# A nanobody against a Pseudoalteromonas DUF306 protein

An aspartate marks this site, its negative charge sitting on a strand directly beside two phenylalanines. It belongs to the target, a DUF306 domain-containing protein from Pseudoalteromonas. The binder is a 113-residue nanobody. All structures and binding outcomes here are computed, not measured.

Target: MAMVLALSGCASTDEQLADAAKYHDWLLMSVDGQDVRHHQASLSFIDALQLNGFSGCNDFFAASNIREQRLEVTNLGMTYKQCNAALTGTEQALLVTLKSAPIVRLGERQMTLSGEHVLTFKRTTP

Starting nanobody: DVQLVESGGGLVQPGGSLRLSCAASESIFSARFMAWYRQGPGEQRELVAVISREGLTNYADSVKGRFTISRDNAKNMVYLLMSNLRPEDTAVYYCNRNGRDPWGQGTQVTVSS

Computed backbone of the complex, before any changes:
């Protein structure tokens, strides 16, 4: 995609991916092609890629970094609410994938994390 | 038209305490994450603390153990309790929706003997 090719100029691909992901809300649209928009799971990245998220059930924080186009997530902390099976399923898929160092791809208003599962996000903020 | 109002700043001696308050419009406060940032003289704005809707918190290393962020979801308020203040904490403090527009005017905290 043109965005990946454009990133090879002045800054590393990893830096360009980080800059493009930061300061937006990313709504989880699908898990392995299955629509989960109504579960309202989301991510955002701020500053030095601090990850702030909602799993559809629980809030969570983590440190993150992008290295070789993979999102590395560490020091994850979260709340411990119990939710129904559908929300718990989305939560599990999201968290397992984040911990699997997924490959990051960014389009204009989409983000894909490909790891244990394939997660597709849409940018909901300008 | 006013979406964020920070208050509670002032002049305080080293080792003192202050409690900052932030009143946010409902549209801002509906954000799942709220944060306090600060900007010292000639510095870039930096993250101080983040709190989620359910009360999960995270702090910059420089303030851990001294500052406490909290929120009252019923009143659309966010607070920052600052203890054991140091001259390095001197800054304008801003309440914000996870680093994004809009920003309030901030509240000045000055730690000086």

Numbering runs sequentially along each chain, without an antibody scheme. Initially, the binder's CDR1 and CDR2 loops meet the strands around target Asp59, Phe60 and Phe61, while CDR3 reaches target Tyr23 and Asp25. Each mutant is made from, and compared with, the reference: the best design so far.

## CDR2 and the target's strands

Is N58Y predicted to improve on the reference?

Prediction: No, they are roughly equal. Binder Asn58 lies against target Phe61. Tyrosine keeps that contact and reaches target Gln50, but the added surface brings no evident benefit, so the starting design remains the reference.

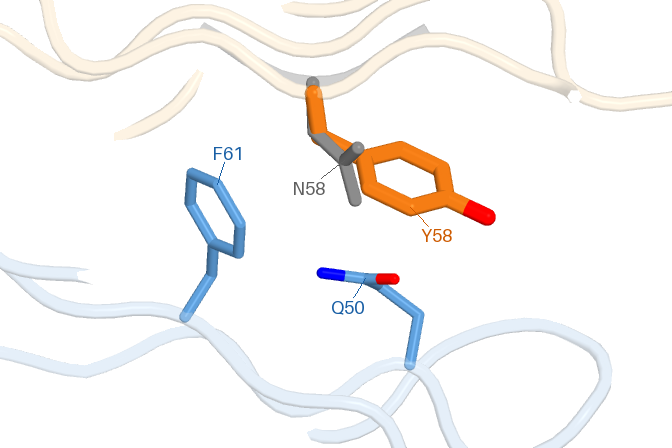
N58Y is shown with the old side chain in gray, the new one in orange, and target Gln50 and Phe61 in blue. Dashes in these pictures mark polar contacts in a single prediction; the text follows the consensus of the predictions, so the two can differ.

Is L56F expected to bind less well than the reference?

Prediction: No, they are comparable. Binder Leu56 touches target Asp59, Phe60, Phe61 and Met78. Phenylalanine meets target Asp59 and Thr79, while binder Arg32 and Glu54 lose contacts with Asp59. The large hydrophobic ring may compensate for these losses, but leucine stays.

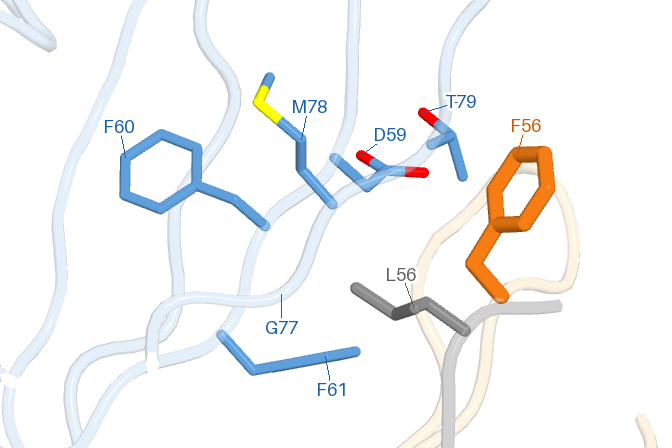
L56F is shown with target Asp59, Phe60, Phe61, Met78 and Thr79.

Does S52N tend to improve or spoil predicted binding?

Prediction: It spoils it badly. Binder Ser52 hydrogen-bonds to target Asp59, whereas the mutant cannot be placed reliably on the target. A small hydroxyl probably fits beside the carboxylate where a longer amide does not.

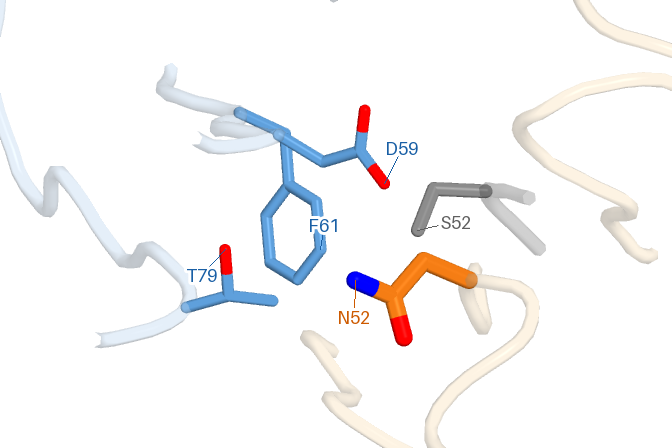
S52N is shown with target Asp59, Phe61 and Thr79.

For N58V, what is the direction of any change in modelled binding?

Prediction: Upward, and this mutant becomes the reference. Valine at binder position 58 touches target Phe61, just as asparagine does. A compact nonpolar group plausibly suits that ring better than a polar amide or a bulky tyrosine.

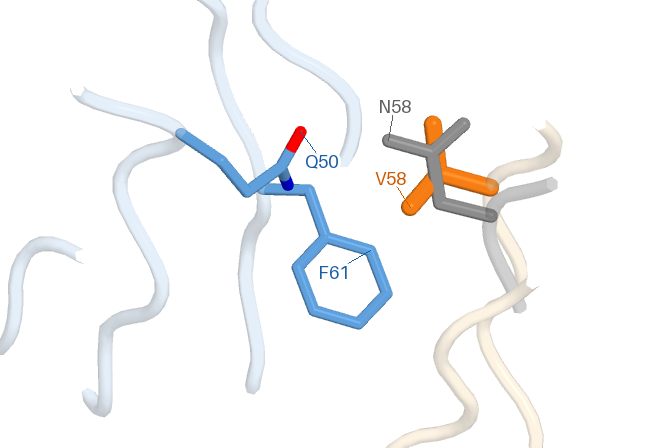
N58V is shown with target Gln50 and Phe61.

Which way does predicted binding move with L56V?

Prediction: Sharply downward. Binder Leu56 now nestles against target Phe60, Phe61 and Met78, and with valine no dependable arrangement of the complex emerges. Hydrophobicity alone seems insufficient, perhaps because branching next to the backbone fits this patch poorly.

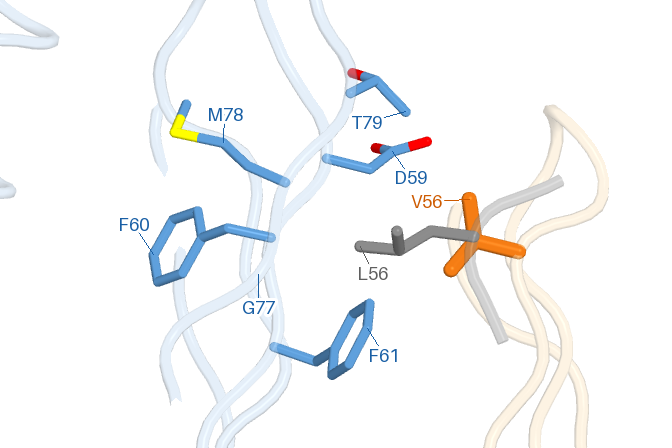
L56V is shown with target Phe60, Phe61 and Met78.

## CDR3, CDR2 and the target's loops

Is R100M predicted to be an improvement on the reference?

Prediction: Yes, and it is carried forward alongside N58V. In CDR3, binder Arg100 forms a salt bridge with target Asp25. Methionine instead lies along target Tyr23, His24 and Asp25. Its flexible, nonpolar chain may gain more from this fit than arginine gains from an ion pair that competes with water.

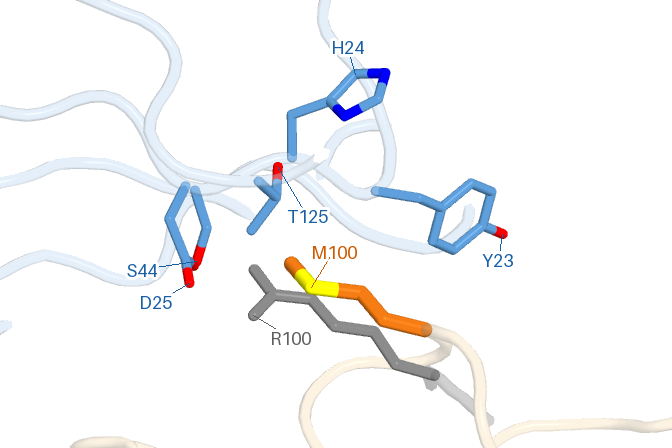
R100M is shown with target Tyr23, His24 and Asp25.

Is E54D a weaker binder than the reference in the model?

Prediction: No, they are about level, and glutamate stays. Either residue at this CDR2 position makes a backbone hydrogen bond to target Asp59. Aspartate adds a salt bridge to target Lys81 but puts its negative charge near Asp59, and binder Met100 loses touch with target Asp25. The gains and losses may cancel.

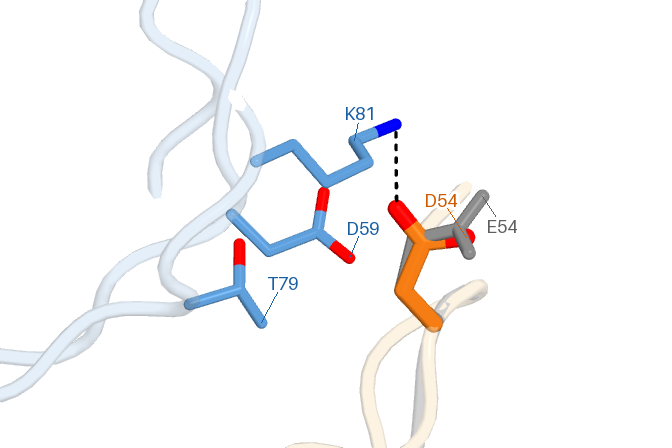
E54D is shown with target Asp59, Thr79 and Lys81.

Is G99R expected to help or harm binding?

Prediction: It harms it. Binder Gly99, in CDR3, only grazes target Tyr23. Arginine rests against that ring and pairs with target Asp47, and binder Asn98 gains a hydrogen bond to target Asp25. However, binder Tyr37 loses its hydrogen bond to Asp47, and binder Met100 leaves target His24 and Asp25. The displaced interactions appear to matter more than the new ones.

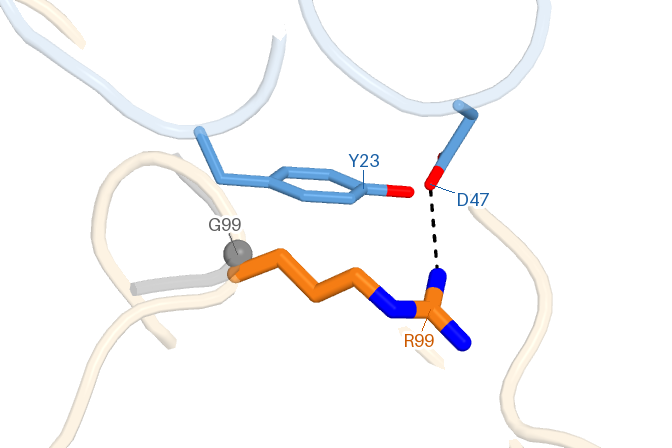
G99R is shown with target Tyr23 and Asp47.

## CDR1 and CDR2 around target Asp59 and Phe61

For R32N, in which direction does computed binding change, if at all?

Prediction: Downward. Binder Arg32, in CDR1, leans on target Phe54 and forms a salt bridge with target Asp59. Asparagine keeps only the ring contact. Losing the charge pair probably explains the decline, despite a new bridge between binder Arg97 and target Asp25.

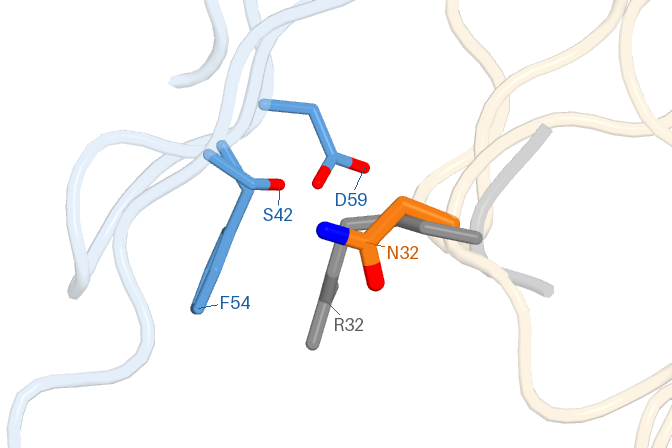
R32N is shown with target Ser42, Phe54 and Asp59.

Where does T57L take predicted binding?

Prediction: Downward. Threonine and leucine at this CDR2 position both merely brush target Phe61. In the mutant, binder Phe33 and Val50 lose contact with that ring, and binder Glu54 sits near the like charge of target Asp59. The damage seems indirect, perhaps through a shift in the loop.

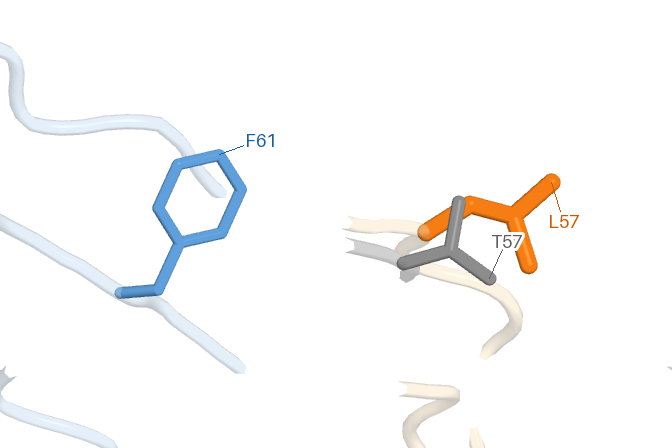
T57L is shown with target Phe61.

Should L56Q be expected to improve on the reference?

Prediction: No, it is a large step backward. Glutamine keeps binder Leu56's contacts with target Phe61 and Met78 and hydrogen-bonds to the backbone of target Thr79. It loses target Phe60, however, and binder Glu54 comes close to target Asp59's negative charge. The new bond probably cannot repay the cost of putting an amide in a hydrophobic patch.

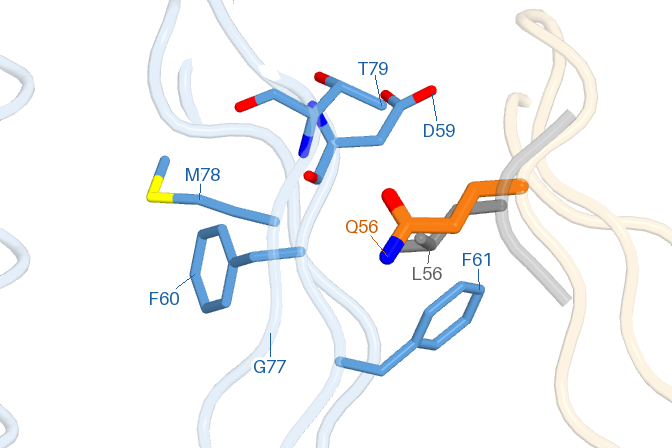
L56Q is shown with target Phe60, Phe61, Met78 and Thr79.

Is S52Y predicted to bind worse than the reference?

Prediction: Yes, far worse. Tyrosine has a hydroxyl, like the one binder Ser52 offers target Asp59, but holds it beyond a large ring, and no trustworthy complex results. Together with S52N, this suggests a tight limit on size.

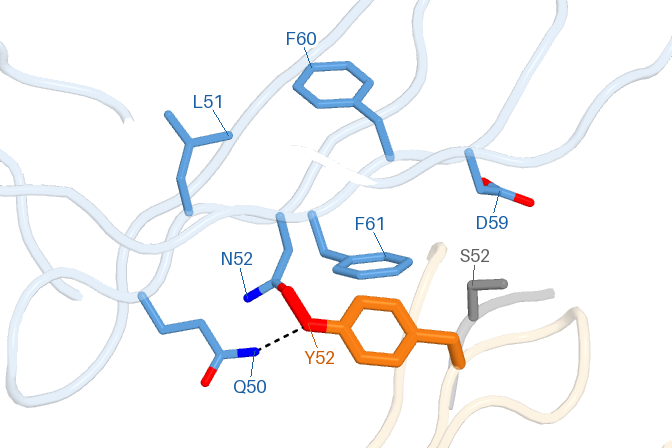
S52Y is shown with target Asn52, Asp59, Phe60 and Phe61.

Does L56A strengthen or weaken modelled binding?

Prediction: It weakens it. Alanine touches target Asp59 and Phe61 but lacks leucine's reach to Phe60 and Met78. Binder Glu54 also loses its backbone hydrogen bond to Asp59, and binder Val50 its contact with Phe61. Reduced hydrophobic coverage is a likely cause, though the contacts do not explain why alanine costs less than valine.

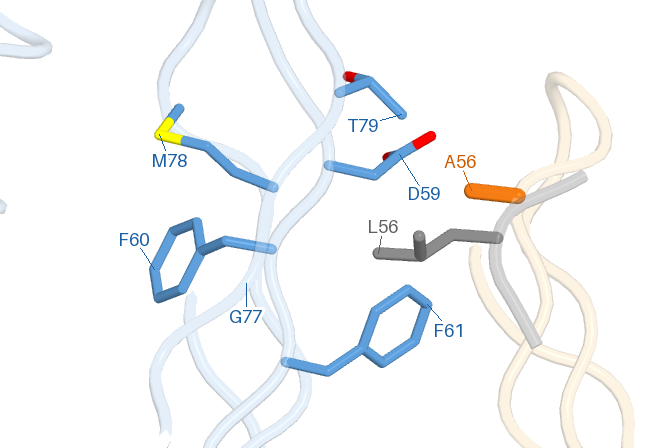
L56A is shown with target Asp59, Phe60, Phe61 and Met78.

For R32L, what is the direction of any predicted change in binding?

Prediction: Downward. Leucine preserves binder Arg32's contact with target Phe54 but cannot pair with target Asp59. Binder Arg97 again bridges to target Asp25 without rescuing the design. That polar and nonpolar replacements fare alike points to the missing positive charge.

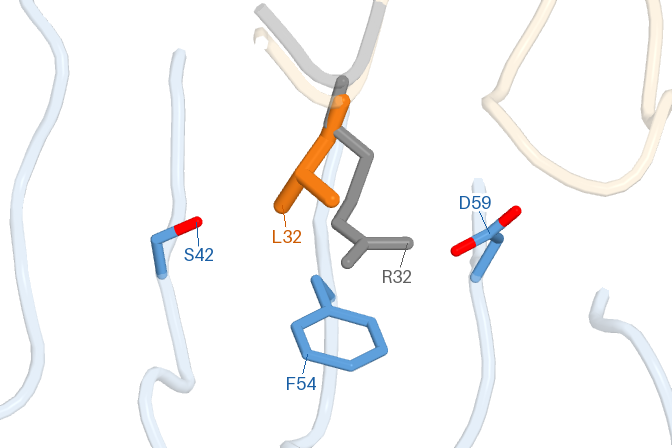
R32L is shown with target Ser42, Phe54 and Asp59.

Which way does computed binding move with F33D?

Prediction: Steeply downward. Binder Phe33, in CDR1, covers target Asn52, Gly53 and Phe61. Aspartate retains Asn52 and Phe61 but loses Gly53, and binder Met100 parts from target Asp25. Removing a broad ring and pressing a charge against this uncharged patch are probably both costly.

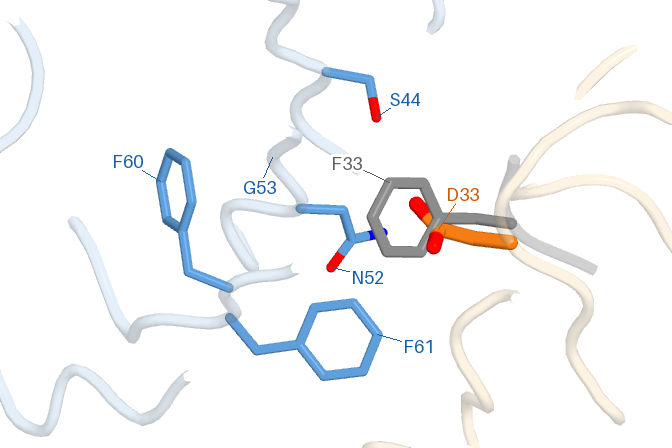
F33D is shown with target Asn52, Gly53 and Phe61.

Is F33W an improvement on the reference in the model?

Prediction: Yes, and it joins N58V and R100M in the reference. Like phenylalanine, binder Trp33 touches target Asn52 and Phe61. It also reaches target Phe60 and hydrogen-bonds to the backbone of target Gly53. The larger ring and its NH donor appear to outweigh binder Val50's lost contact with Phe61.

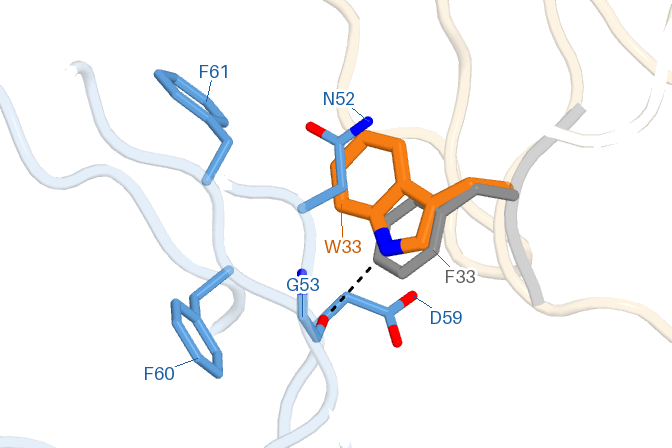
F33W is shown with target Asn52, Gly53, Phe60 and Phe61.

Is R32W expected to bind more weakly than the reference?

Prediction: Yes, more weakly. Binder Arg32's contacts with target Phe54 and Asp59 disappear, and tryptophan finds no lasting partner. Binder Arg53 takes up contact with Phe54, which apparently does not make up for the salt bridge.

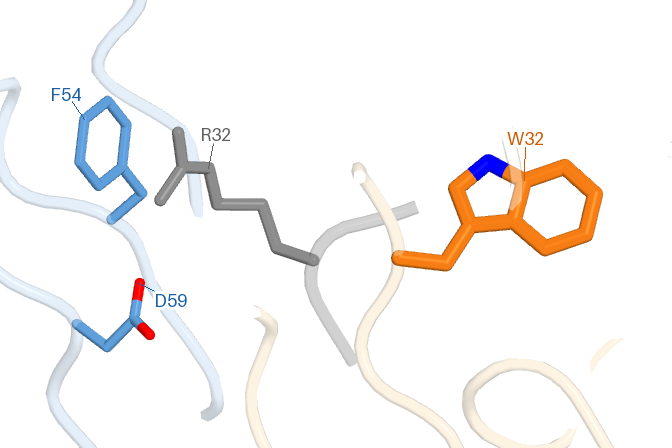
R32W is shown with target Phe54 and Asp59.

Does R53V tend to help or hinder predicted binding?

Prediction: It seems to do neither, so the reference is unchanged. Arginine and valine at this CDR2 position both only skim target Asp59. A positive charge near an acid may contribute little unless the two actually pair.

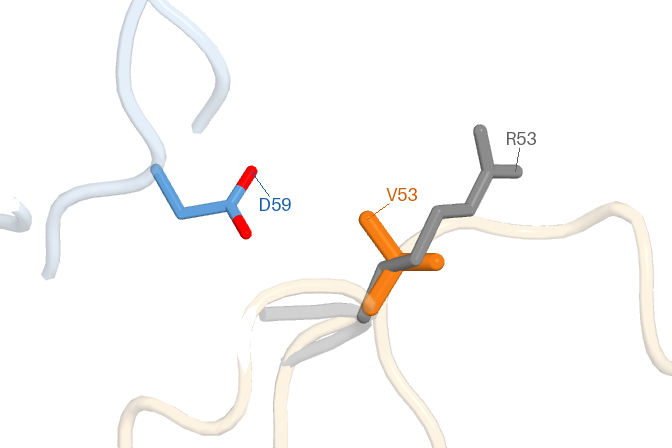
R53V is shown with target Asp59.

For R32Y, which way does modelled binding shift, if at all?

Prediction: Downward. Tyrosine gives up binder Arg32's contacts with target Phe54 and Asp59 and scarcely reaches target Asp25. Binder Asn98 also loses its hydrogen bond to target Ser44. Again, a neutral side chain seems unable to stand in for arginine.

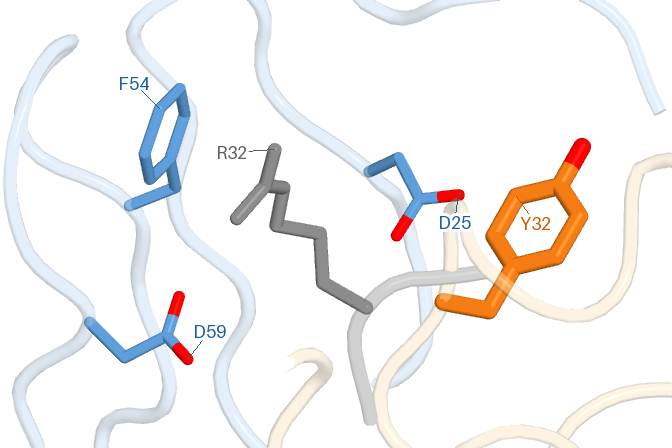
R32Y is shown with target Asp25, Phe54 and Asp59.

## The whole interface

The best design carries F33W/N58V/R100M. It is predicted to bind far better than the starting nanobody, and its interface is modelled with confidence.

Final nanobody: DVQLVESGGGLVQPGGSLRLSCAASESIFSARWMAWYRQGPGEQRELVAVISREGLTVYADSVKGRFTISRDNAKNMVYLLMSNLRPEDTAVYYCNRNGMDPWGQGTQVTVSS

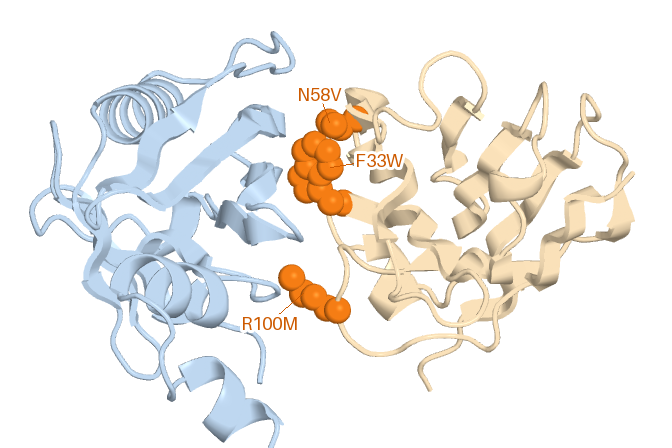
The final complex is shown with the target in pale blue, the binder in pale orange and the side chains of F33W/N58V/R100M as orange spheres.

The predictions favor a binder that pairs with target Asp59 and covers the hydrophobic surface beside it. For the aspartate, that means arginine at binder position 32 for a salt bridge and a small serine at 52 for a hydrogen bond. Around target Phe60 and Phe61, they favor tryptophan at binder position 33, leucine at 56 (phenylalanine is tolerated) and a compact valine at 58. Methionine at binder position 100 suits the target loop from Tyr23 to Asp25.

On the binder, the predictions argue against removing the charge at 32, enlarging 52, placing an acid at 33, and making 56 shorter or polar. They also disfavor leucine at 57 and arginine at 99, where added bulk appears to disturb the contacts of other residues.